# Residue replacements in a minibinder against a Streptomyces anti-sigma factor antagonist

Target sequence: MVDRVLVVAVHGEIDHDVQDVLSQAMLTDDGRTQPRIVADLSGVTFMDSSGINVLVTVHRRVNAAQGWLRIAGAQEAVVRLLNMVGIDEIIDCHPPSNRPSNT

Starting binder sequence: SEILRRVGEEYGVDVSDPPETREEYEFYRRLYEFVLRRQRRVMREYREAGREGTPEYRRIRRVFINLLRQLLGYIVLYLIAQAQQ

Folding the sequences together gives this model.
Amino acid sequence: MVDRVLVVAVHGEIDHDVQDVLSQAMLTDDGRTQPRIVADLSGVTFMDSSGINVLVTVHRRVNAAQGWLRIAGAQEAVVRLLNMVGIDEIIDCHPPSNRPSNT
Amino acid sequence: SEILRRVGEEYGVDVSDPPETREEYEFYRRLYEFVLRRQRRVMREYREAGREGTPEYRRIRRVFINLLRQLLGYIVLYLIAQAQQ
């Protein structure tokens, strides 16, 4: 069994209007594998509770299938939102990465 | 079905994707309690800093209210499904 990491690159504003489309893009698997998803939020300029709900719902679905969801590249405003709500303690969040550097 | 429709409208949740297992239900319960404690702490910090009149406070307060409502909606969907068993 070969498991791939699905990277979903999101751009613009994540609000109620795009909630279903984003959810569908992240949940393309039928649940037969261990889904491994990276939500690349580097292009996201705005997020509200609808966007958080998508992330929570995807996290629930993939964990039920023994997979994982990770958030990558969130800009400062989104990072602040996720931190204030505490989602970054629930879903693994990686800051924007320029270099694989330990300096 | 009418109950589910009302829950979807009241809580702003997708009634076609309810939590299906006890493990999923427990996830929403724990997340709801976690977010509620976080809300209480954040709101207290704004109050103690005298910042309850700021636009930033109103924005984050709305995010918390909507998120907690959505989480509670998924909890209620599970409980309704269990009661109909």

All structures were predicted, and each effect came from comparing computed interfaces rather than from measurement.

## Trial 1: p.Phe27Leu

With p.Phe27Leu in place, the binder was predicted to hold the target far more loosely. Phe27, in binder helix 2, had rested against target Val56, His59 and Arg60. Leucine lost Val56, suggesting that this helical patch needed the ring's reach. The starting design remained the parent sequence, the best so far and the basis for the next trial.

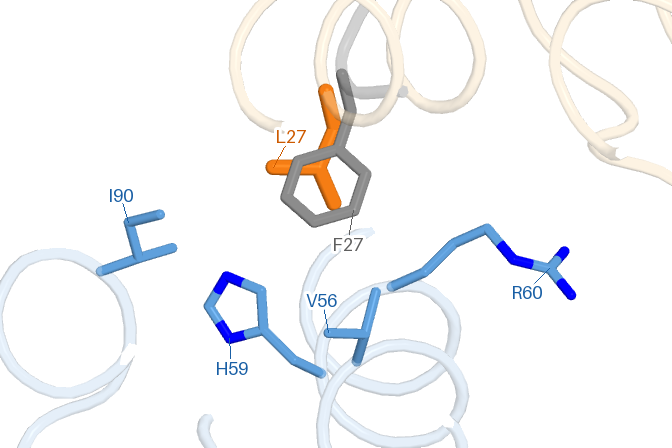
The p.Phe27Leu site, with the old side chain gray, the new one orange, and target Val56, His59, Arg60 and Ile90 blue. Each close-up shows one of several predicted models, with close polar atoms joined by dashes; some don't hold up in repeat predictions, and the text doesn't count them.

## Trial 2: p.Asp17Gln + p.Leu67Gln + p.Gln70Ser

The binding prediction for p.Asp17Gln + p.Leu67Gln + p.Gln70Ser was a large loss. In a binder loop, Gln17 hydrogen-bonded to target Arg60 and Arg61 but lacked aspartate's salt bridges. In helix 3, Gln67 set a polar group against target Ile52, and Ser70 scarcely reached target Asn53. Any of these could have contributed.

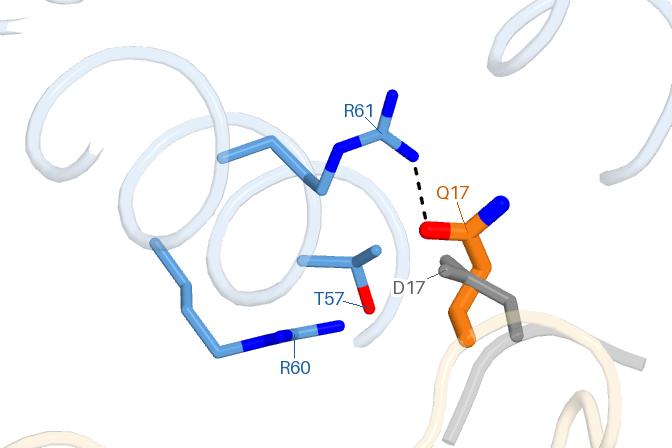
The p.Asp17Gln site with target Thr57, Arg60 and Arg61.

## Trial 3: p.Phe34Leu

Binding after p.Phe34Leu improved, according to the prediction. In binder helix 2, leucine kept contact with target Gly86 and Glu89 but gave up Ile90, which binder Phe27 now reached. Binder Arg38 gained a salt bridge to target Asp88 while losing its hydrogen bond to the target Met84 backbone. Removing the bulky ring may have let neighboring side chains settle better. This variant became the parent sequence.

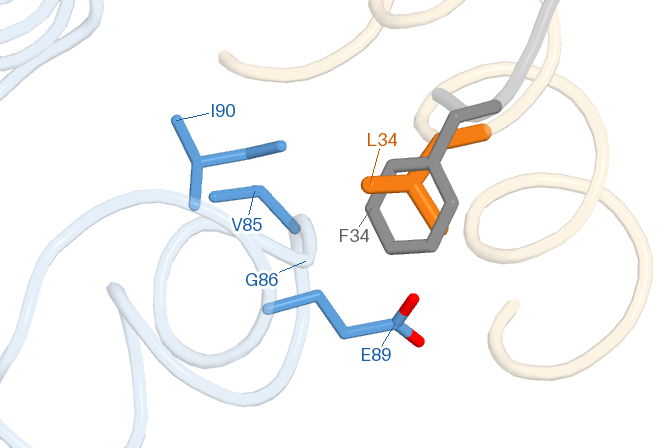
The p.Phe34Leu site with target Gly86, Glu89 and Ile90.

## Trial 4: p.Asn66Asp

The p.Asn66Asp replacement amounted to a neutral change in predicted binding. Both side chains, on binder helix 3, only grazed target Ser49, so the added charge apparently had little to act on. The parent sequence was kept.

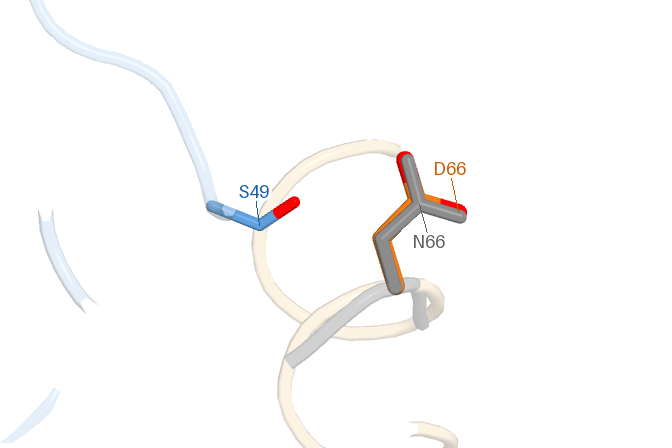
The p.Asn66Asp site with target Ser49.

## Trial 5: p.Leu34Asn + p.Gln70Leu + p.Tyr74His

Within the binder, p.Leu34Asn + p.Gln70Leu + p.Tyr74His left predicted affinity about the same. Asn34 let go of target Gly86 and Glu89, Leu70 added contact with target Ser49, and His74 stayed marginal. Losses and gains may have cancelled, or each may have been small. None was carried forward.

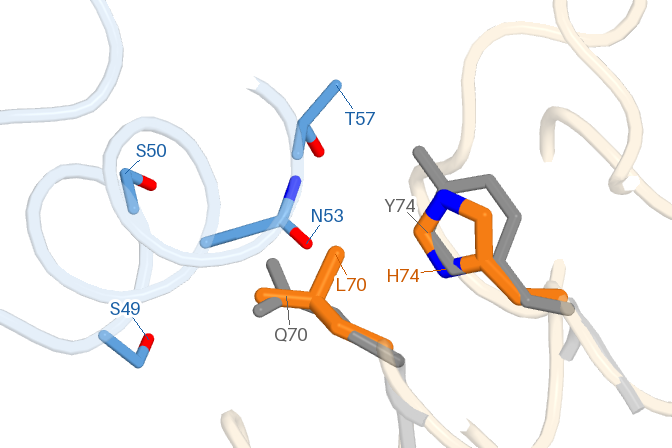
The p.Gln70Leu + p.Tyr74His sites with target Ser49, Asn53 and Thr57.

## Trial 6: p.Arg38Ile

Following p.Arg38Ile, predicted affinity fell far below that of the parent sequence. Arg38, in binder helix 2, had hydrogen-bonded to the target Asn83 backbone, lain against target Val85 and Gly86, and formed salt bridges with target Asp88 and Glu89. Isoleucine could supply neither the charge nor that hydrogen bond, a likely cause, though the variant could not be placed reliably.

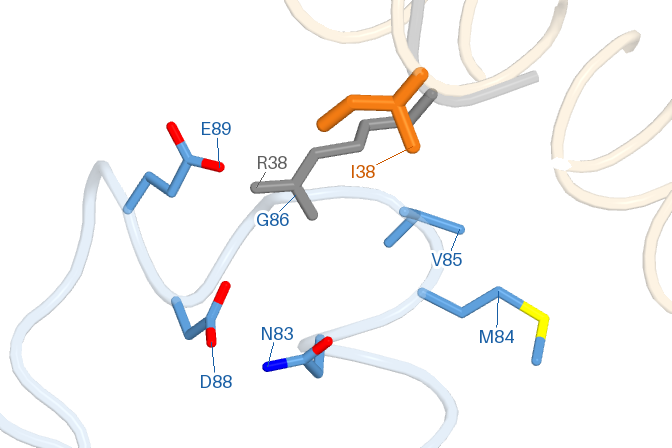
The p.Arg38Ile site with target Asn83, Asp88 and Glu89.

## Trial 7: p.Arg38Leu

Once p.Arg38Leu was introduced, the binder was expected to bind much more loosely. Its position on the target was again uncertain. A differently shaped hydrocarbon seemed no substitute for arginine beside the target's acidic residues.

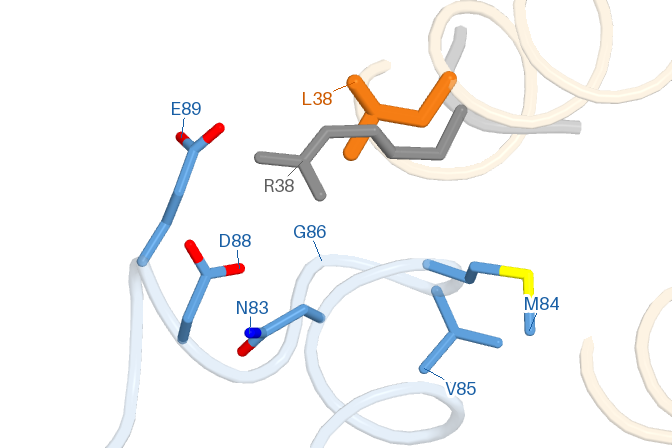
The p.Arg38Leu variant laid onto the earlier design's pose, with target Asn83, Asp88 and Glu89.

## Trial 8: p.Pro19Leu

The computed verdict on p.Pro19Leu was a loss of binding. Leucine in this binder loop leaned on target Arg60, which proline had only brushed, but binder Glu24 lost its packing against that arginine and binder Tyr28 its hydrogen bond. Proline's rigidity may have helped organize the site.

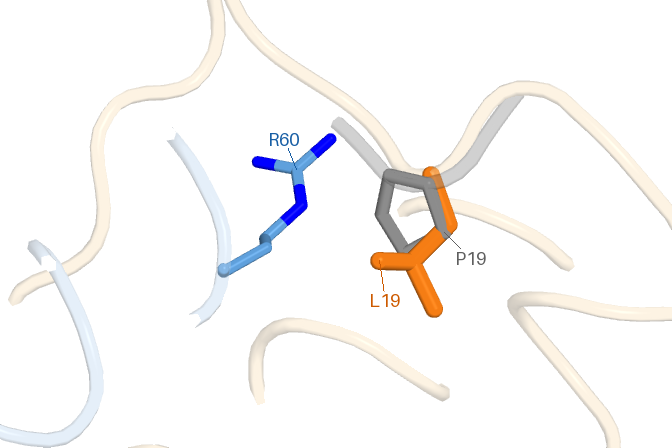
The p.Pro19Leu site with target Arg60, the old binder laid onto the new pose.

## Trial 9: p.Tyr28Phe + p.Ile60Leu + p.Leu67His

Modelled binding after p.Tyr28Phe + p.Ile60Leu + p.Leu67His was greatly reduced. Binder Phe28 lacked the hydroxyl that had bonded to target Arg60, while binder Leu60 preserved contact with target Met84. The more polar His67 kept target Ile52 but lost Val85. The changes at 28 and 67 were plausible causes, though neither was isolated.

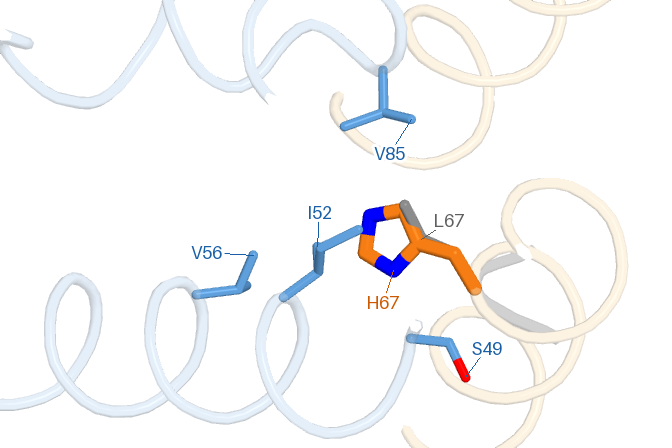
The p.Leu67His site with target Ile52 and Val85.

## Trial 10: p.Asn66Lys

The p.Asn66Lys replacement counted as neutral for predicted binding and was not retained. Lysine, too, only skimmed target Ser49. With either charge tolerated, binder position 66 appeared peripheral.

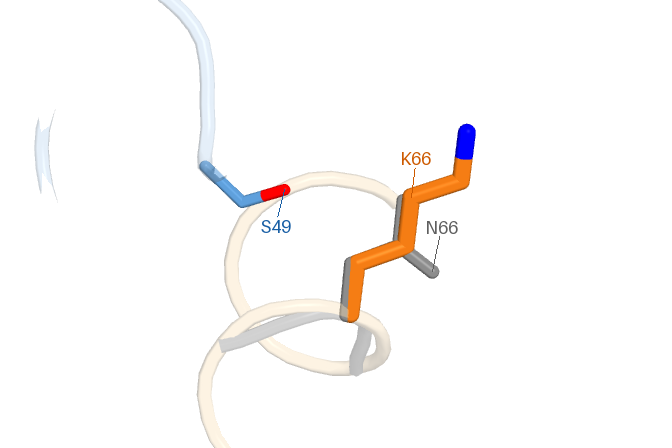
The p.Asn66Lys site with target Ser49.

## Trial 11: p.Tyr74Leu

The p.Tyr74Leu change decreased the binder's predicted affinity. Tyrosine in helix 3 had lightly touched target Asn53 and Thr57, whereas leucine made no lasting contact. Such faint contacts did not fully explain the loss.

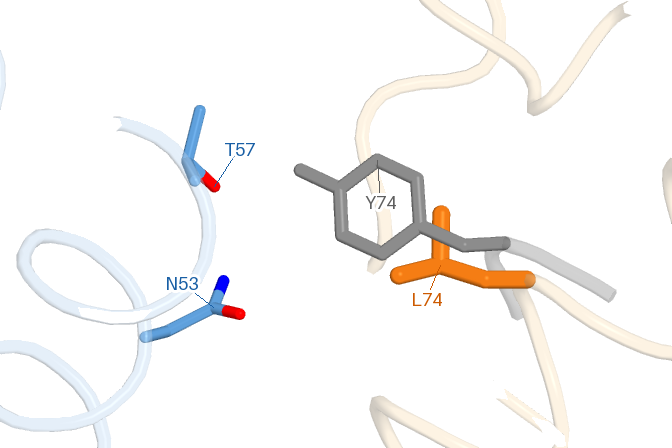
The p.Tyr74Leu site with target Asn53 and Thr57.

## Trial 12: p.Arg38Asn + p.Val42Pro + p.Leu67Pro

Relative to the parent sequence, computed affinity following p.Arg38Asn + p.Val42Pro + p.Leu67Pro dropped steeply. No dependable bound arrangement emerged. Binder Arg38's charge was gone, and prolines replaced residues that had met target Met84, Ile52 and Val85. Lacking a backbone amide hydrogen, proline may also have disrupted binder helices 2 and 3.

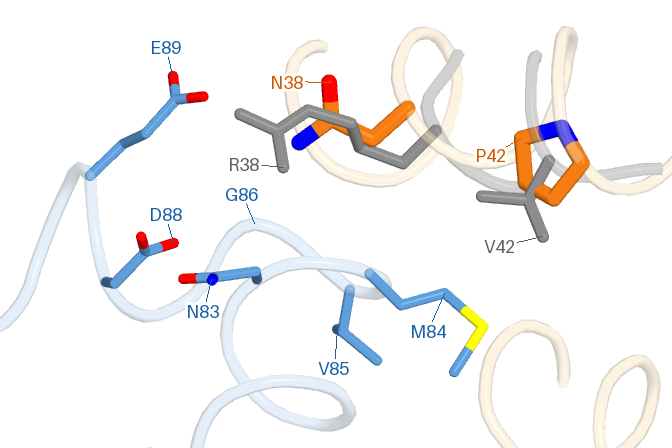
The p.Arg38Asn + p.Val42Pro sites with target Met84, Asp88 and Glu89.

## Trial 13: p.Leu34Ile

Carrying p.Leu34Ile, the binder was predicted to bind much as before. Isoleucine preserved the contacts with target Gly86 and Glu89, suggesting that branching mattered little here. Leucine stayed in the parent sequence.

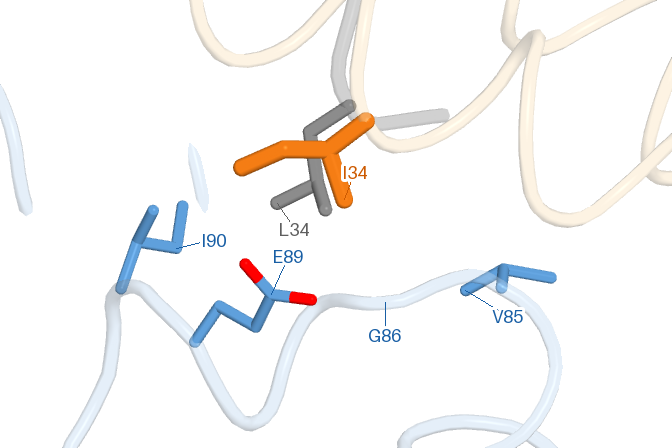
The p.Leu34Ile site with target Gly86 and Glu89.

## Trial 14: p.Leu31Lys + p.Arg59Phe + p.Tyr74Thr

The prediction for p.Leu31Lys + p.Arg59Phe + p.Tyr74Thr was a large loss of binding. Binder Leu31 had nestled against target Val56 and Ile90; lysine hardly reached even Ile90. The binder shifted, with Phe59 covering a patch that included target Ile52, Leu81 and Met84, Thr74 out of steady contact, and Asp17 losing its bonds to target Arg60. A charge on the hydrophobic face may have driven the shift, but was not tested alone.

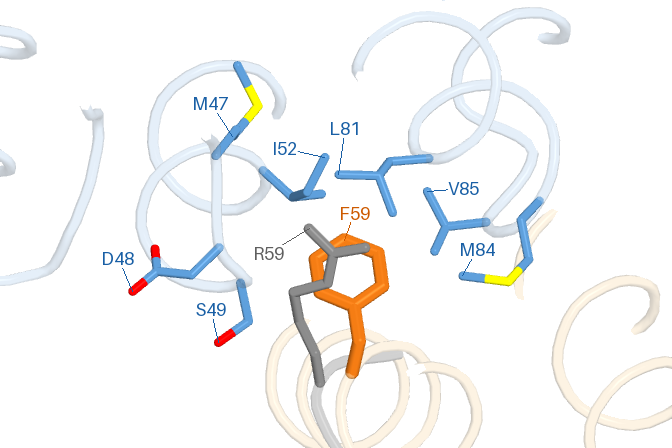
The p.Arg59Phe site with target Ile52, Leu81 and Met84, the old binder laid onto the new pose.

## Trial 15: p.Leu67Tyr

Binding after p.Leu67Tyr was essentially unchanged in the model. Tyrosine retained target Ile52 and Val85 and added Ser49 and Asn53, while binder Asp17 lost its backbone hydrogen bond with target Arg60. The wider contact brought no evident benefit, and the parent sequence stood.

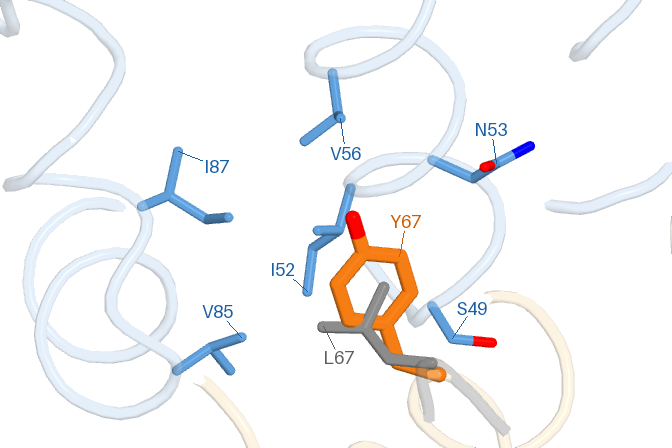
The p.Leu67Tyr site with target Ser49, Ile52, Asn53 and Val85.

## Trial 16: p.Arg38Ile + p.Asn66Glu + p.Gln70His

Together, p.Arg38Ile + p.Asn66Glu + p.Gln70His represented a severe downgrade in predicted binding. The complex was too uncertain for contacts to be read. Since p.Arg38Ile had been very costly alone, it probably sufficed to explain this result.

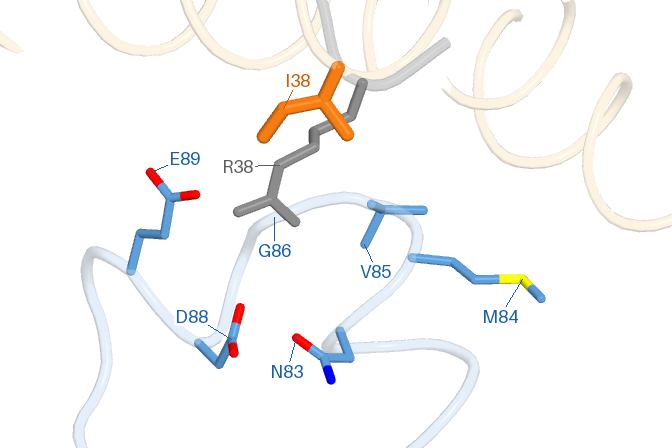
The p.Arg38Ile site with target Asn83, Asp88 and Glu89.

## Trial 17: p.Gln70Pro

The p.Gln70Pro change did not appreciably alter computed affinity and was not kept. Contact with target Asn53 faded, while binder Phe64 gained target Met84. Glutamine had apparently contributed little, although the contacts did not explain why helix 3 tolerated proline.

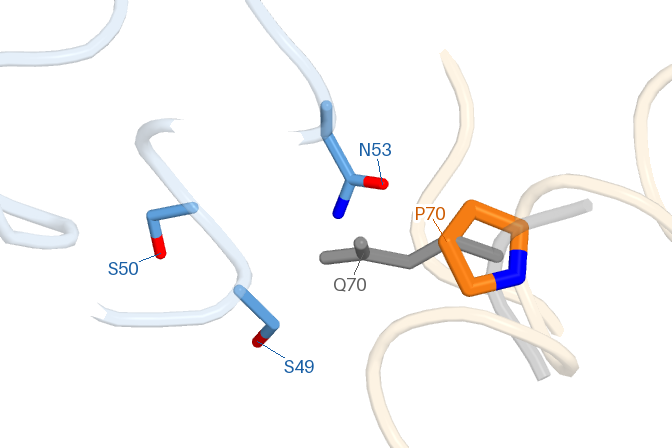
The p.Gln70Pro site with target Ser49, Ser50 and Asn53.

## Trial 18: p.Glu20Arg + p.Arg59Phe + p.Gln70Tyr

Following p.Glu20Arg + p.Arg59Phe + p.Gln70Tyr, predicted affinity rose above that of the parent sequence. Binder Tyr70 kept contact with target Asn53 and added hydrogen bonds to its backbone and to target Thr57. Binder Phe59 lay against target Phe46 and Asp48, where arginine had merely grazed Phe46. Binder loop position 20 made no persistent contact before or after. The new aromatic residues plausibly helped, but no trial separated their effects. All three replacements entered the parent sequence.

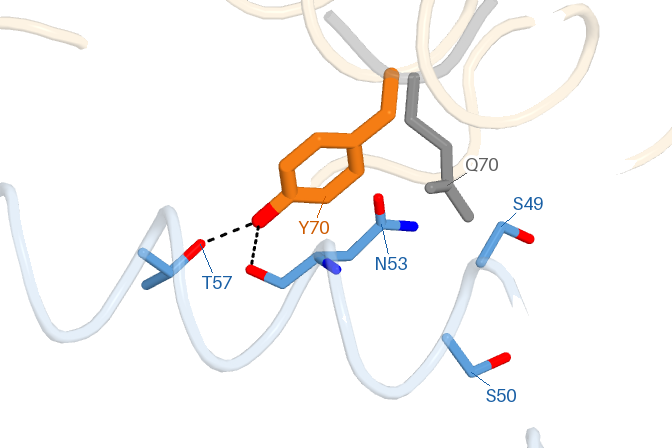
The p.Gln70Tyr site with target Asn53 and Thr57.

## Trial 19: p.Arg38Val

With p.Arg38Val, the binder was modelled as binding far more weakly, and the replacement was discarded. Valine still touched target Val85 but lost the hydrogen bond to target Asn83 and the salt bridges to target Asp88 and Glu89. Hydrophobic contact again seemed unable to replace that polar network.

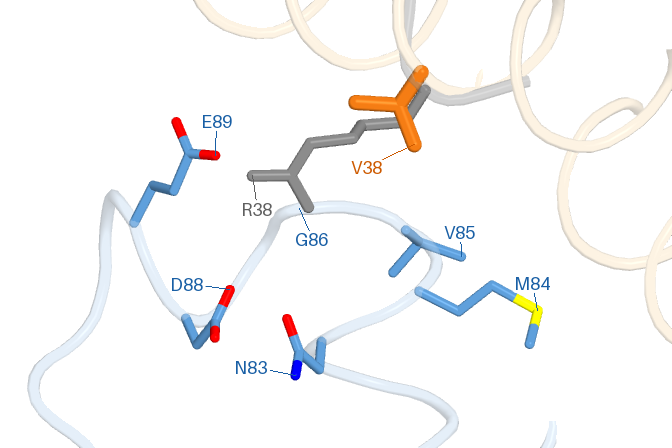
The p.Arg38Val site with target Asn83, Val85, Asp88 and Glu89.

## The design with p.Glu20Arg + p.Phe34Leu + p.Arg59Phe + p.Gln70Tyr

The best design combined the replacements from trials 3 and 18. It was predicted to bind far better than the start, with a confidently modelled interface.

Final binder sequence: SEILRRVGEEYGVDVSDPPRTREEYEFYRRLYELVLRRQRRVMREYREAGREGTPEYRFIRRVFINLLRYLLGYIVLYLIAQAQQ

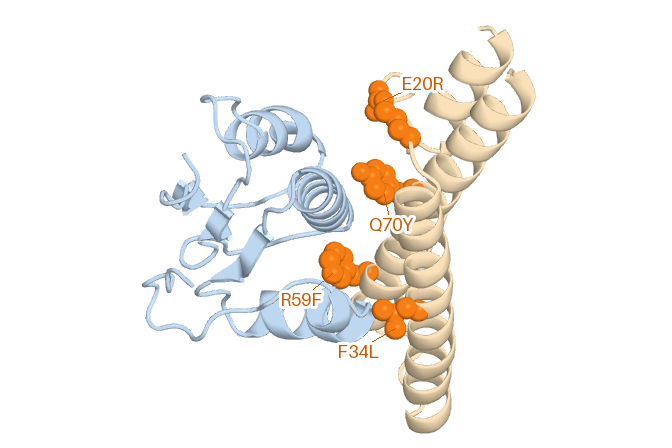
The whole final complex, with the target pale blue, the binder pale orange, and side chains that differ from the start as orange spheres.

## What the predictions favored

The clearest preference was for arginine at binder position 38, facing target Asp88, Glu89 and the Asn83 backbone. Phenylalanine was preferred to leucine at binder position 27, beside target Val56, whereas leucine or isoleucine was preferred to phenylalanine at 34, beside target Gly86. Binder Pro19 and Tyr74 each fared better than leucine despite little direct contact.

Combined replacements gave less certain support to binder Asp17 and Tyr28 as polar partners for target Arg60, to a hydrophobic residue at 31 against target Val56 and Ile90, and to leucine at 67 against target Ile52 and Val85, where tyrosine served about as well. Binder Phe59 and Tyr70 were favored in combination with Arg20, while position 66 accepted either charge.

The predictions argued most firmly against aliphatic replacements for binder Arg38. They also disfavored combinations that put lysine at binder position 31, glutamine or histidine at 67, or prolines at 42 and 67.